Scientist: The residue that catches my eye on HypA, the bacterial metallochaperone that handles nickel for hydrogenase, is a glutamate near the end of its chain, in a strand with acidic neighbours. What meets it in the starting nanobody?
Target, HypA: MHELSLVLDVIRQVEALARQRGAQRVTSIKLRLGPHAHLSASHLRDLFPLIARGTMAEGARVDIDVRVDPDDPYAHDVLLESVEMEL
Starting nanobody: EVQLVESGGGLVQPGGSLRLSCAASGFPSSSYSMAWFRQAPGKEREFVAESKTPRSLIYGASVVGRFTMSRDDSKNTVYLQMNSLRAEDTAVYYCAALPPGGPRNENLYWGQGTLVTVSS

Colleague: Counting straight along each chain, that glutamate is the target's E84. The binder's CDR2 runs beside its strand: the backbones of R55, L57 and Y59 hydrogen-bond with those of the target's L87, M85 and V83, while K52 forms a salt bridge with E84 and S56 hydrogen-bonds to it. The structures are computed, and every verdict on binding comes from a predicted interface score, not a measurement.

Scientist: I58 in CDR2 also lies against E84, while L108 in CDR3 has no steady contact. What does I58R+L108Q do?

Colleague: By the model, this mutant is far more likely to bind than the start, and it becomes the running best. R58 still rests on E84, now with a positive charge beside a negative one, which probably helps. Q108 touches nothing steadily, though the pair is not tested separately.

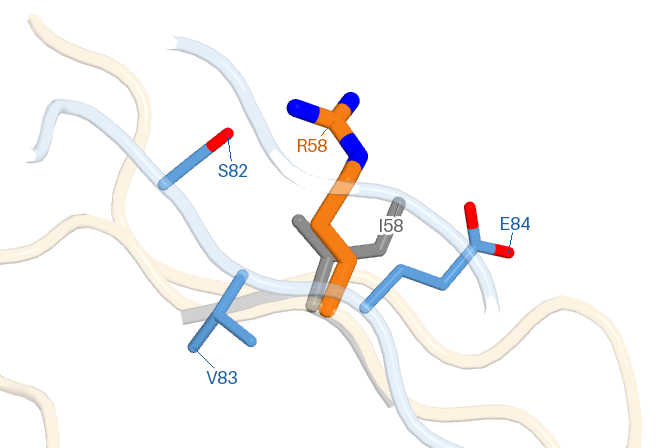
I58R in close-up, with the old side chain gray, the new one orange, and the target's S82, V83 and E84 blue. Throughout, dashed lines are the polar contacts of just the one model drawn; only those that persist from model to model count as bonds in the text.

Scientist: Next is R55, at the end of the target strand. Its side chain lies on L87 and hydrogen-bonds to that residue's backbone. What about R55Y?

Colleague: It is predicted to bind far more weakly, so the running best stays. Y55 keeps the backbone pairing with L87 but loses both side-chain contacts. R58 picks up S82 and V83, which evidently doesn't compensate. Tyrosine lacks arginine's charge, a likely handicap beside so many acids.

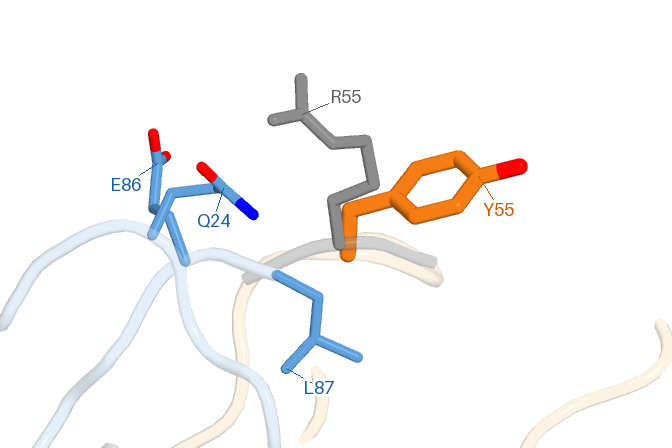
R55Y in close-up, with the target's Q24, E86 and L87.

Scientist: Two positions along, L57 pairs with M85 through its backbone and covers L87 with its side chain. What does L57Y do?

Colleague: The model expects tighter binding, and Y57 joins the running best. Its own listed contacts are the same as leucine's, so they don't explain the gain. Nearby, R58 now reaches V83 and the backbone of M69 hydrogen-bonds to R21. Perhaps the larger aromatic ring simply covers more surface.

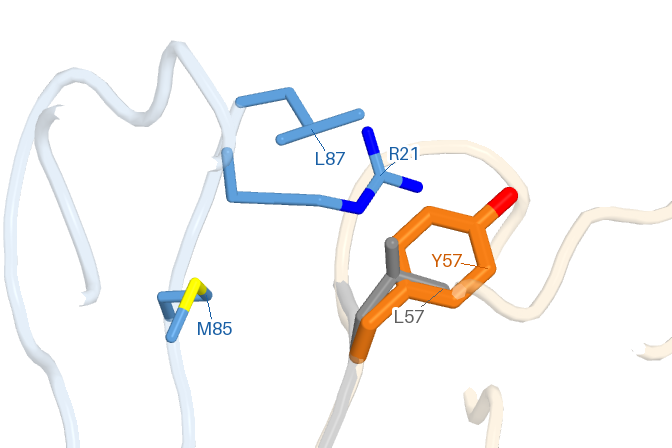
L57Y in close-up, with the target's R21, M85 and L87.

Scientist: Suppose both of those positions become aliphatic: Y57L+R58V?

Colleague: That mutant is less likely to bind, by the model, and is not carried forward. L57 keeps its contacts with M85 and L87, but V58 holds only E84, without V83. Y59 also loses a hydrogen bond to R21. Valine cannot offer the acidic strand a positive charge, a plausible part of the cost, though the two changes come together.

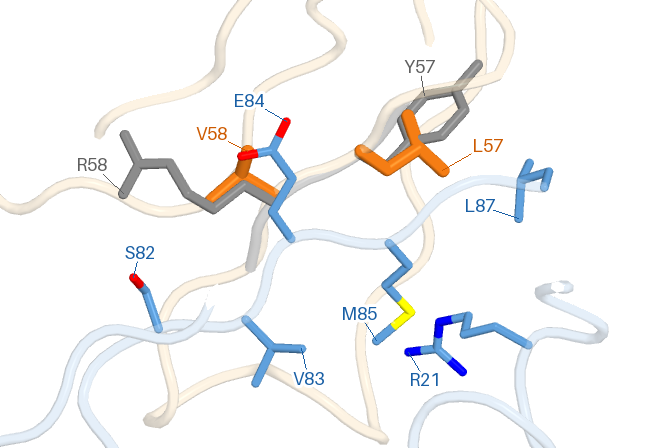
Y57L and R58V in close-up, with the target's R21, S82, V83, E84, M85 and L87.

Scientist: S56 sits between R55 and Y57 and hydrogen-bonds to E84. What if it turns greasy, as S56I?

Colleague: Predicted binding hardly moves, so the running best stands. I56 gives up the hydrogen bond and lies against E84 and E86 instead. The trade seems roughly even: polarity lost, contact area gained.

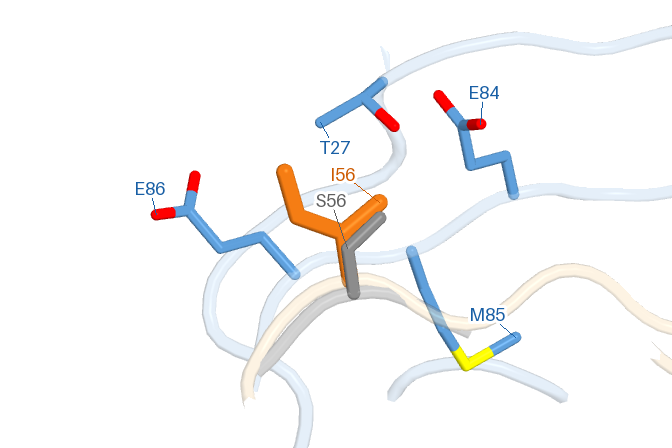
S56I in close-up, with the target's T27, E84, M85 and E86.

Scientist: And a positive charge there, S56K?

Colleague: Again about level with the running best, which is kept. K56 leans on E84, but no salt bridge is listed. With K52 already paired to E84, an extra charge may add little.

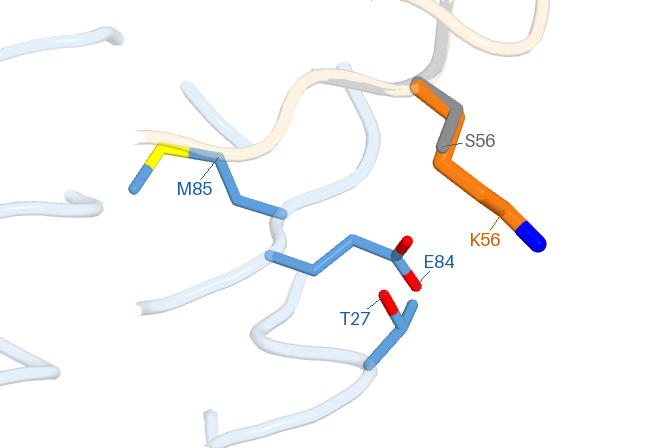
S56K in close-up, with the target's T27, E84 and M85.

Scientist: Y59 pairs with V83 through its backbone and hydrogen-bonds to R21 through its side chain. What does Y57D+Y59R do?

Colleague: It is predicted to bind far more weakly, and the running best is unchanged. The model can't place the mutant reliably, so there are no new contacts to read. D57 would put a negative charge near E84 and E86, a likely problem, but the shares of the two changes are unknown.

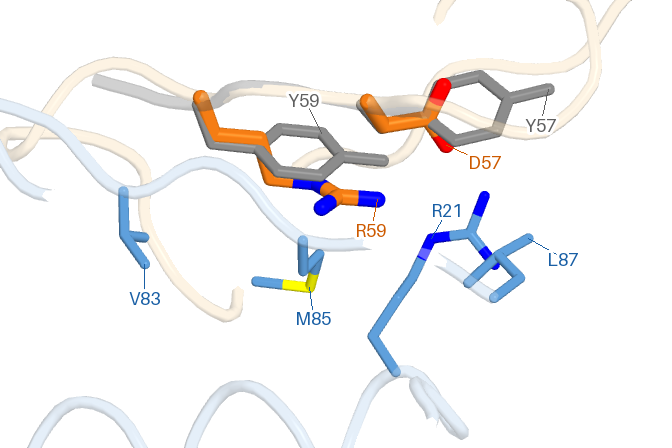
Y57D and Y59R laid onto the earlier design's pose, with the target's R21, V83, M85 and L87.

Scientist: A wider rewrite, then: P54Y+R55F+Y57R+Y59V. P54 only grazes L87, while R55 now also has a salt bridge with E86.

Colleague: By the model this is far less likely to bind, and it is dropped. Its position on the target is again uncertain. Losing R55's charge opposite E86 is one probable cost, but four changes at once can't be untangled.

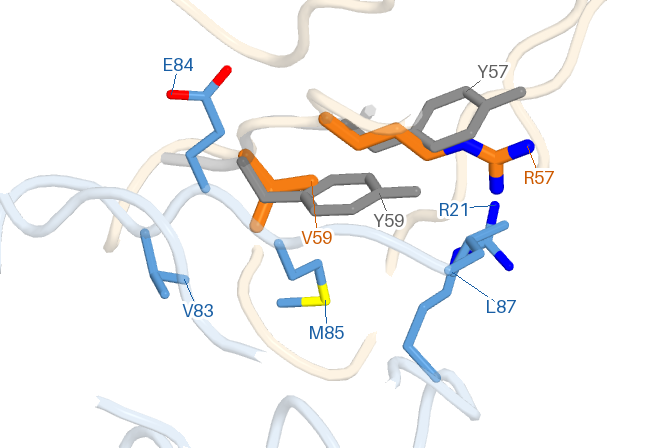
Y57R and Y59V laid onto the earlier design's pose, with the target's R21, V83, E84, M85 and L87.

Scientist: What about an aromatic one step earlier, S56Y+Y57L?

Colleague: The model predicts weaker binding, so the running best holds. Y56 reaches T27 and E86, with a hydrogen bond to E86, but S56's bond to E84 is gone. L57 keeps its listed contacts. Since L57Y alone helps, going back to leucine probably hurts here, and the new ring at 56 doesn't make up for it.

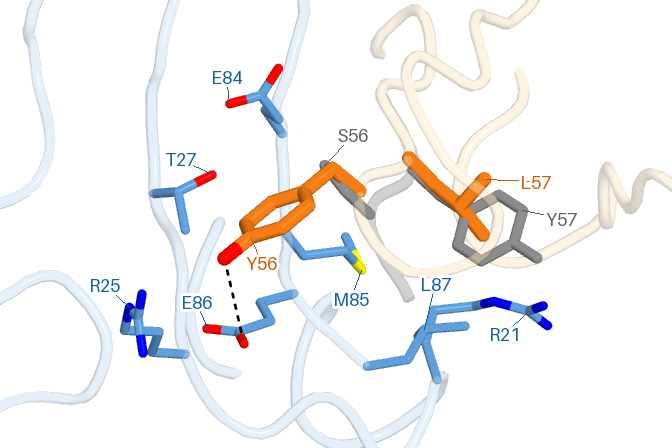
S56Y and Y57L in close-up, with the target's R21, R25, T27, E84, M85, E86 and L87.

Scientist: Y59 hasn't been changed alone yet. Y59V?

Colleague: Far less likely to bind, by the model, and not adopted. V59 keeps the backbone pairing with V83 but loses the hydrogen bond to R21, and V64 no longer touches V83. Valine has neither the ring nor the hydroxyl, and the loss of both probably matters.

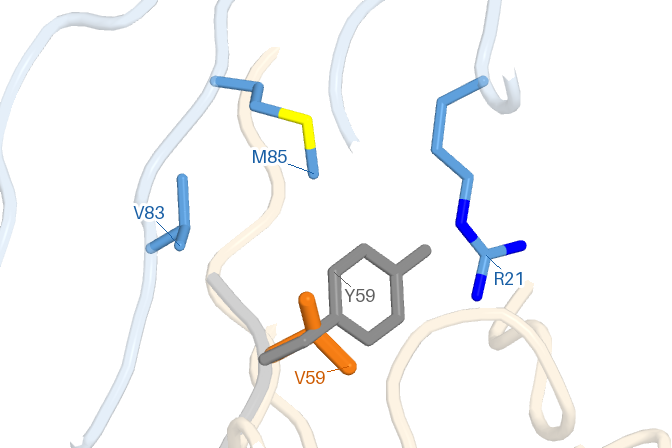
Y59V in close-up, with the target's R21, V83 and M85.

Scientist: Now K52G+R55K+S56N+Y59F, which keeps a ring at 59 and a positive charge at 55.

Colleague: Predicted binding is far weaker, and the running best stays put. G52 loses the salt bridge with E84, K55 loses the one with E86, and F59 loses the bond to R21. N56 still rests on E84. Fewer charge pairs is a fair inference, with no single change to blame.

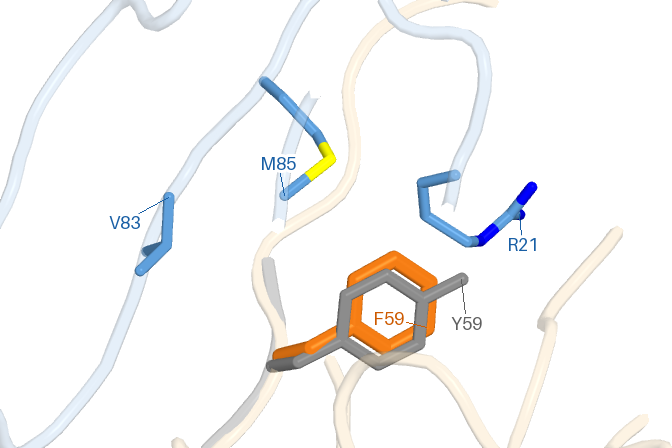
Y59F, one of this mutant's four changes, in close-up with the target's R21, V83 and M85.

Scientist: Does Y59F by itself behave differently?

Colleague: It is predicted to bind more weakly, though the drop is smaller than with valine; the running best remains. F59 keeps the backbone pairing but not the bond to R21, and R55's side chain loses its bond to L87's backbone. The missing hydroxyl likely costs something, while the ring seems to be worth keeping.

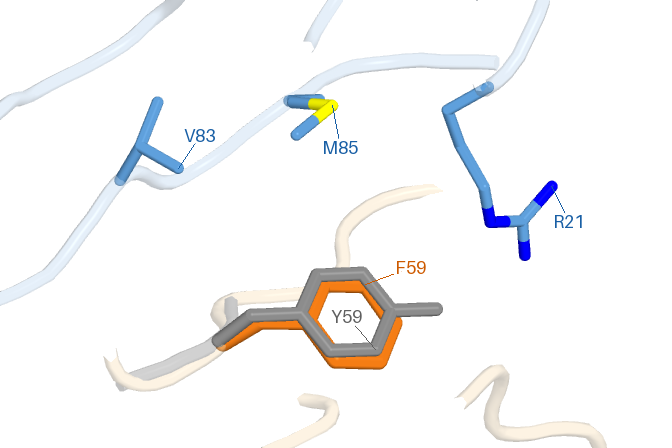
Y59F alone in close-up, with the target's R21, V83 and M85.

Scientist: R58 touches V83 and E84. What happens with R58Q+Y59L?

Colleague: This mutant is far less likely to bind, by the model, and is set aside. No reliable placement emerges. Glutamine is polar but uncharged, and leucine has no hydroxyl or ring; either could hurt, and the pair doesn't say which.

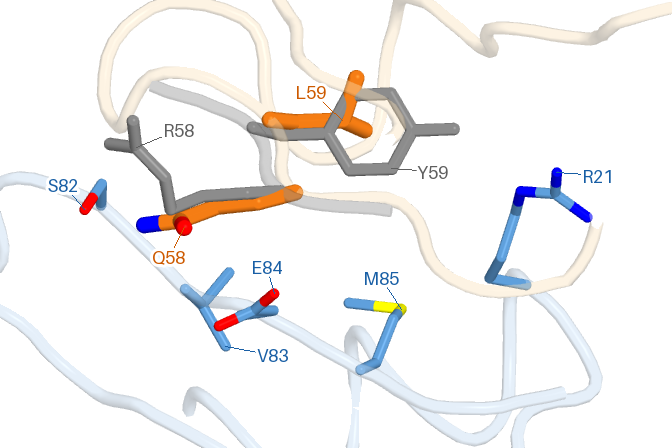
R58Q and Y59L laid onto the earlier design's pose, with the target's R21, S82, V83, E84 and M85.

Scientist: And a bigger aromatic beside a bare glycine, R55G+Y57W?

Colleague: Far weaker binding is predicted, so nothing is carried forward. The placement is uncertain here too. G55 has no side chain to meet E86 or L87, which probably hurts; whether W57 is harmful can't be told.

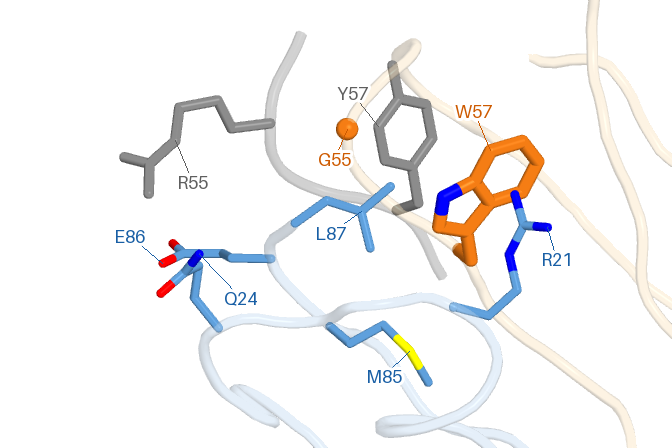
R55G and Y57W in close-up, with the target's R21, Q24, M85, E86 and L87.

Scientist: Next, S29T+E50R+S56I+N107P. Apart from S56, none of these positions has a steady contact.

Colleague: The model rates it more likely to bind, and all four changes enter the running best. I56 lies against E84 and E86, R50 comes just within reach of E84, and R58 gains S28 and S82. T29 and P107 still touch nothing steadily. S56I alone is neutral, so swapping an acid for a base at 50 may help, but that is not isolated.

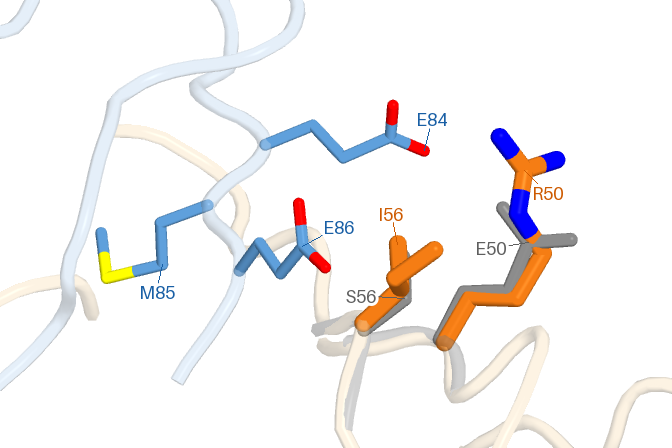
E50R and S56I in close-up, with the target's E84, M85 and E86.

Scientist: In this version Y59 rests on M85 and no longer bonds to R21. How does K52T+Y57W+R58Q+Y59N fare?

Colleague: It is predicted to bind far more weakly, and the running best is kept. The model finds no dependable placement. Two positive charges facing E84 disappear together, a likely cost, though the two lost tyrosines may matter as much.

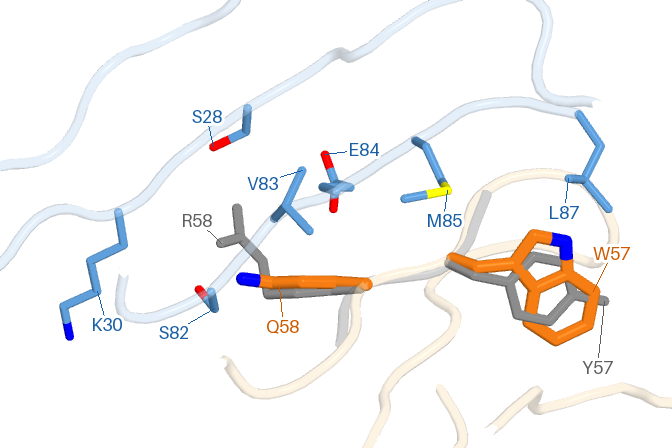
Y57W and R58Q laid onto the earlier design's pose, with the target's S28, K30, S82, V83, E84, M85 and L87.

Scientist: What about R58V+E106D, where E106 in CDR3 has no steady contact?

Colleague: Less likely to bind, by the model, so the running best stays. V58 keeps only E84, losing the hydrogen bonds to S28 and S82 and the contact with V83. D106 touches nothing steadily, just like E106. The loss of arginine's charge and reach is the likelier cause, though the changes are paired.

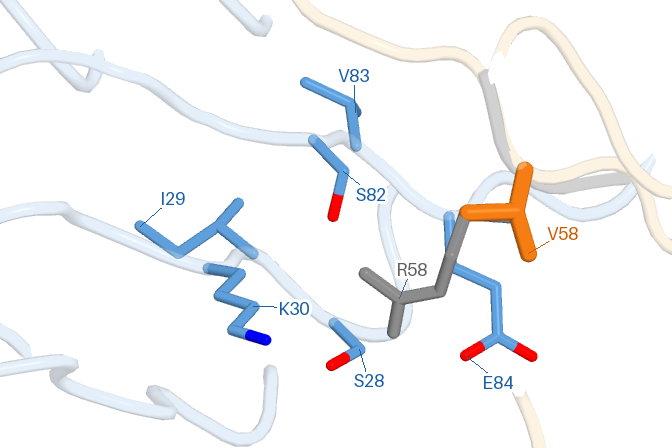
R58V in close-up, with the target's S28, I29, K30, S82, V83 and E84.

Scientist: So which design stands at the end?

Colleague: The one carrying S29T+E50R+S56I+L57Y+I58R+N107P+L108Q, which the model rates far more likely to bind than the start.
Final nanobody: EVQLVESGGGLVQPGGSLRLSCAASGFPTSSYSMAWFRQAPGKEREFVARSKTPRIYRYGASVVGRFTMSRDDSKNTVYLQMNSLRAEDTAVYYCAALPPGGPRNEPQYWGQGTLVTVSS

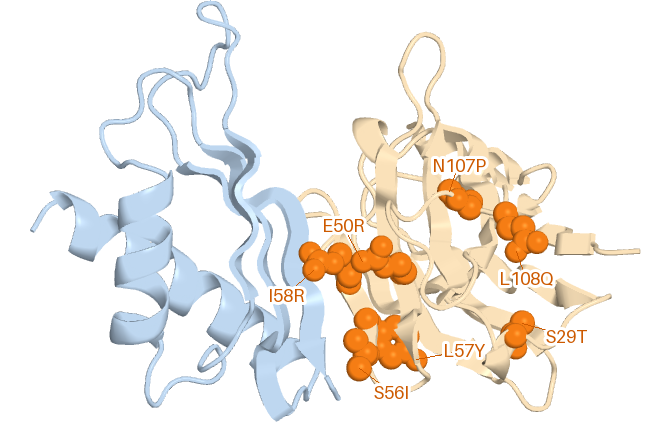
The whole final complex, with the target pale blue, the binder pale orange, and the side chains that differ from the start as orange spheres.

Scientist: What does this target want from a binder, then?

Colleague: The predictions favor a CDR2 that pairs with the strand from V83 to L87 and brings positive charge to its acids. Position 55 wants arginine, for E86 and L87: tyrosine alone is far worse, and lysine, phenylalanine and glycine appear only in failing groups. Position 58 also favors arginine, near E84 and S82, though its replacements always come with other changes. K52 pairs with E84, but its loss is never tested alone.

Scientist: And the tyrosines?

Colleague: Position 57 prefers tyrosine to leucine; tryptophan is unresolved. Position 59 wants a tyrosine: phenylalanine costs something, valine much more. Its bond to R21 is absent from the final model, so that bond can't be the whole story. Position 56 is tolerant, with serine, isoleucine and lysine about equal. What to avoid is stripping the arginines or tyrosines from CDR2, especially several at once, and probably adding an acid beside E84 and E86.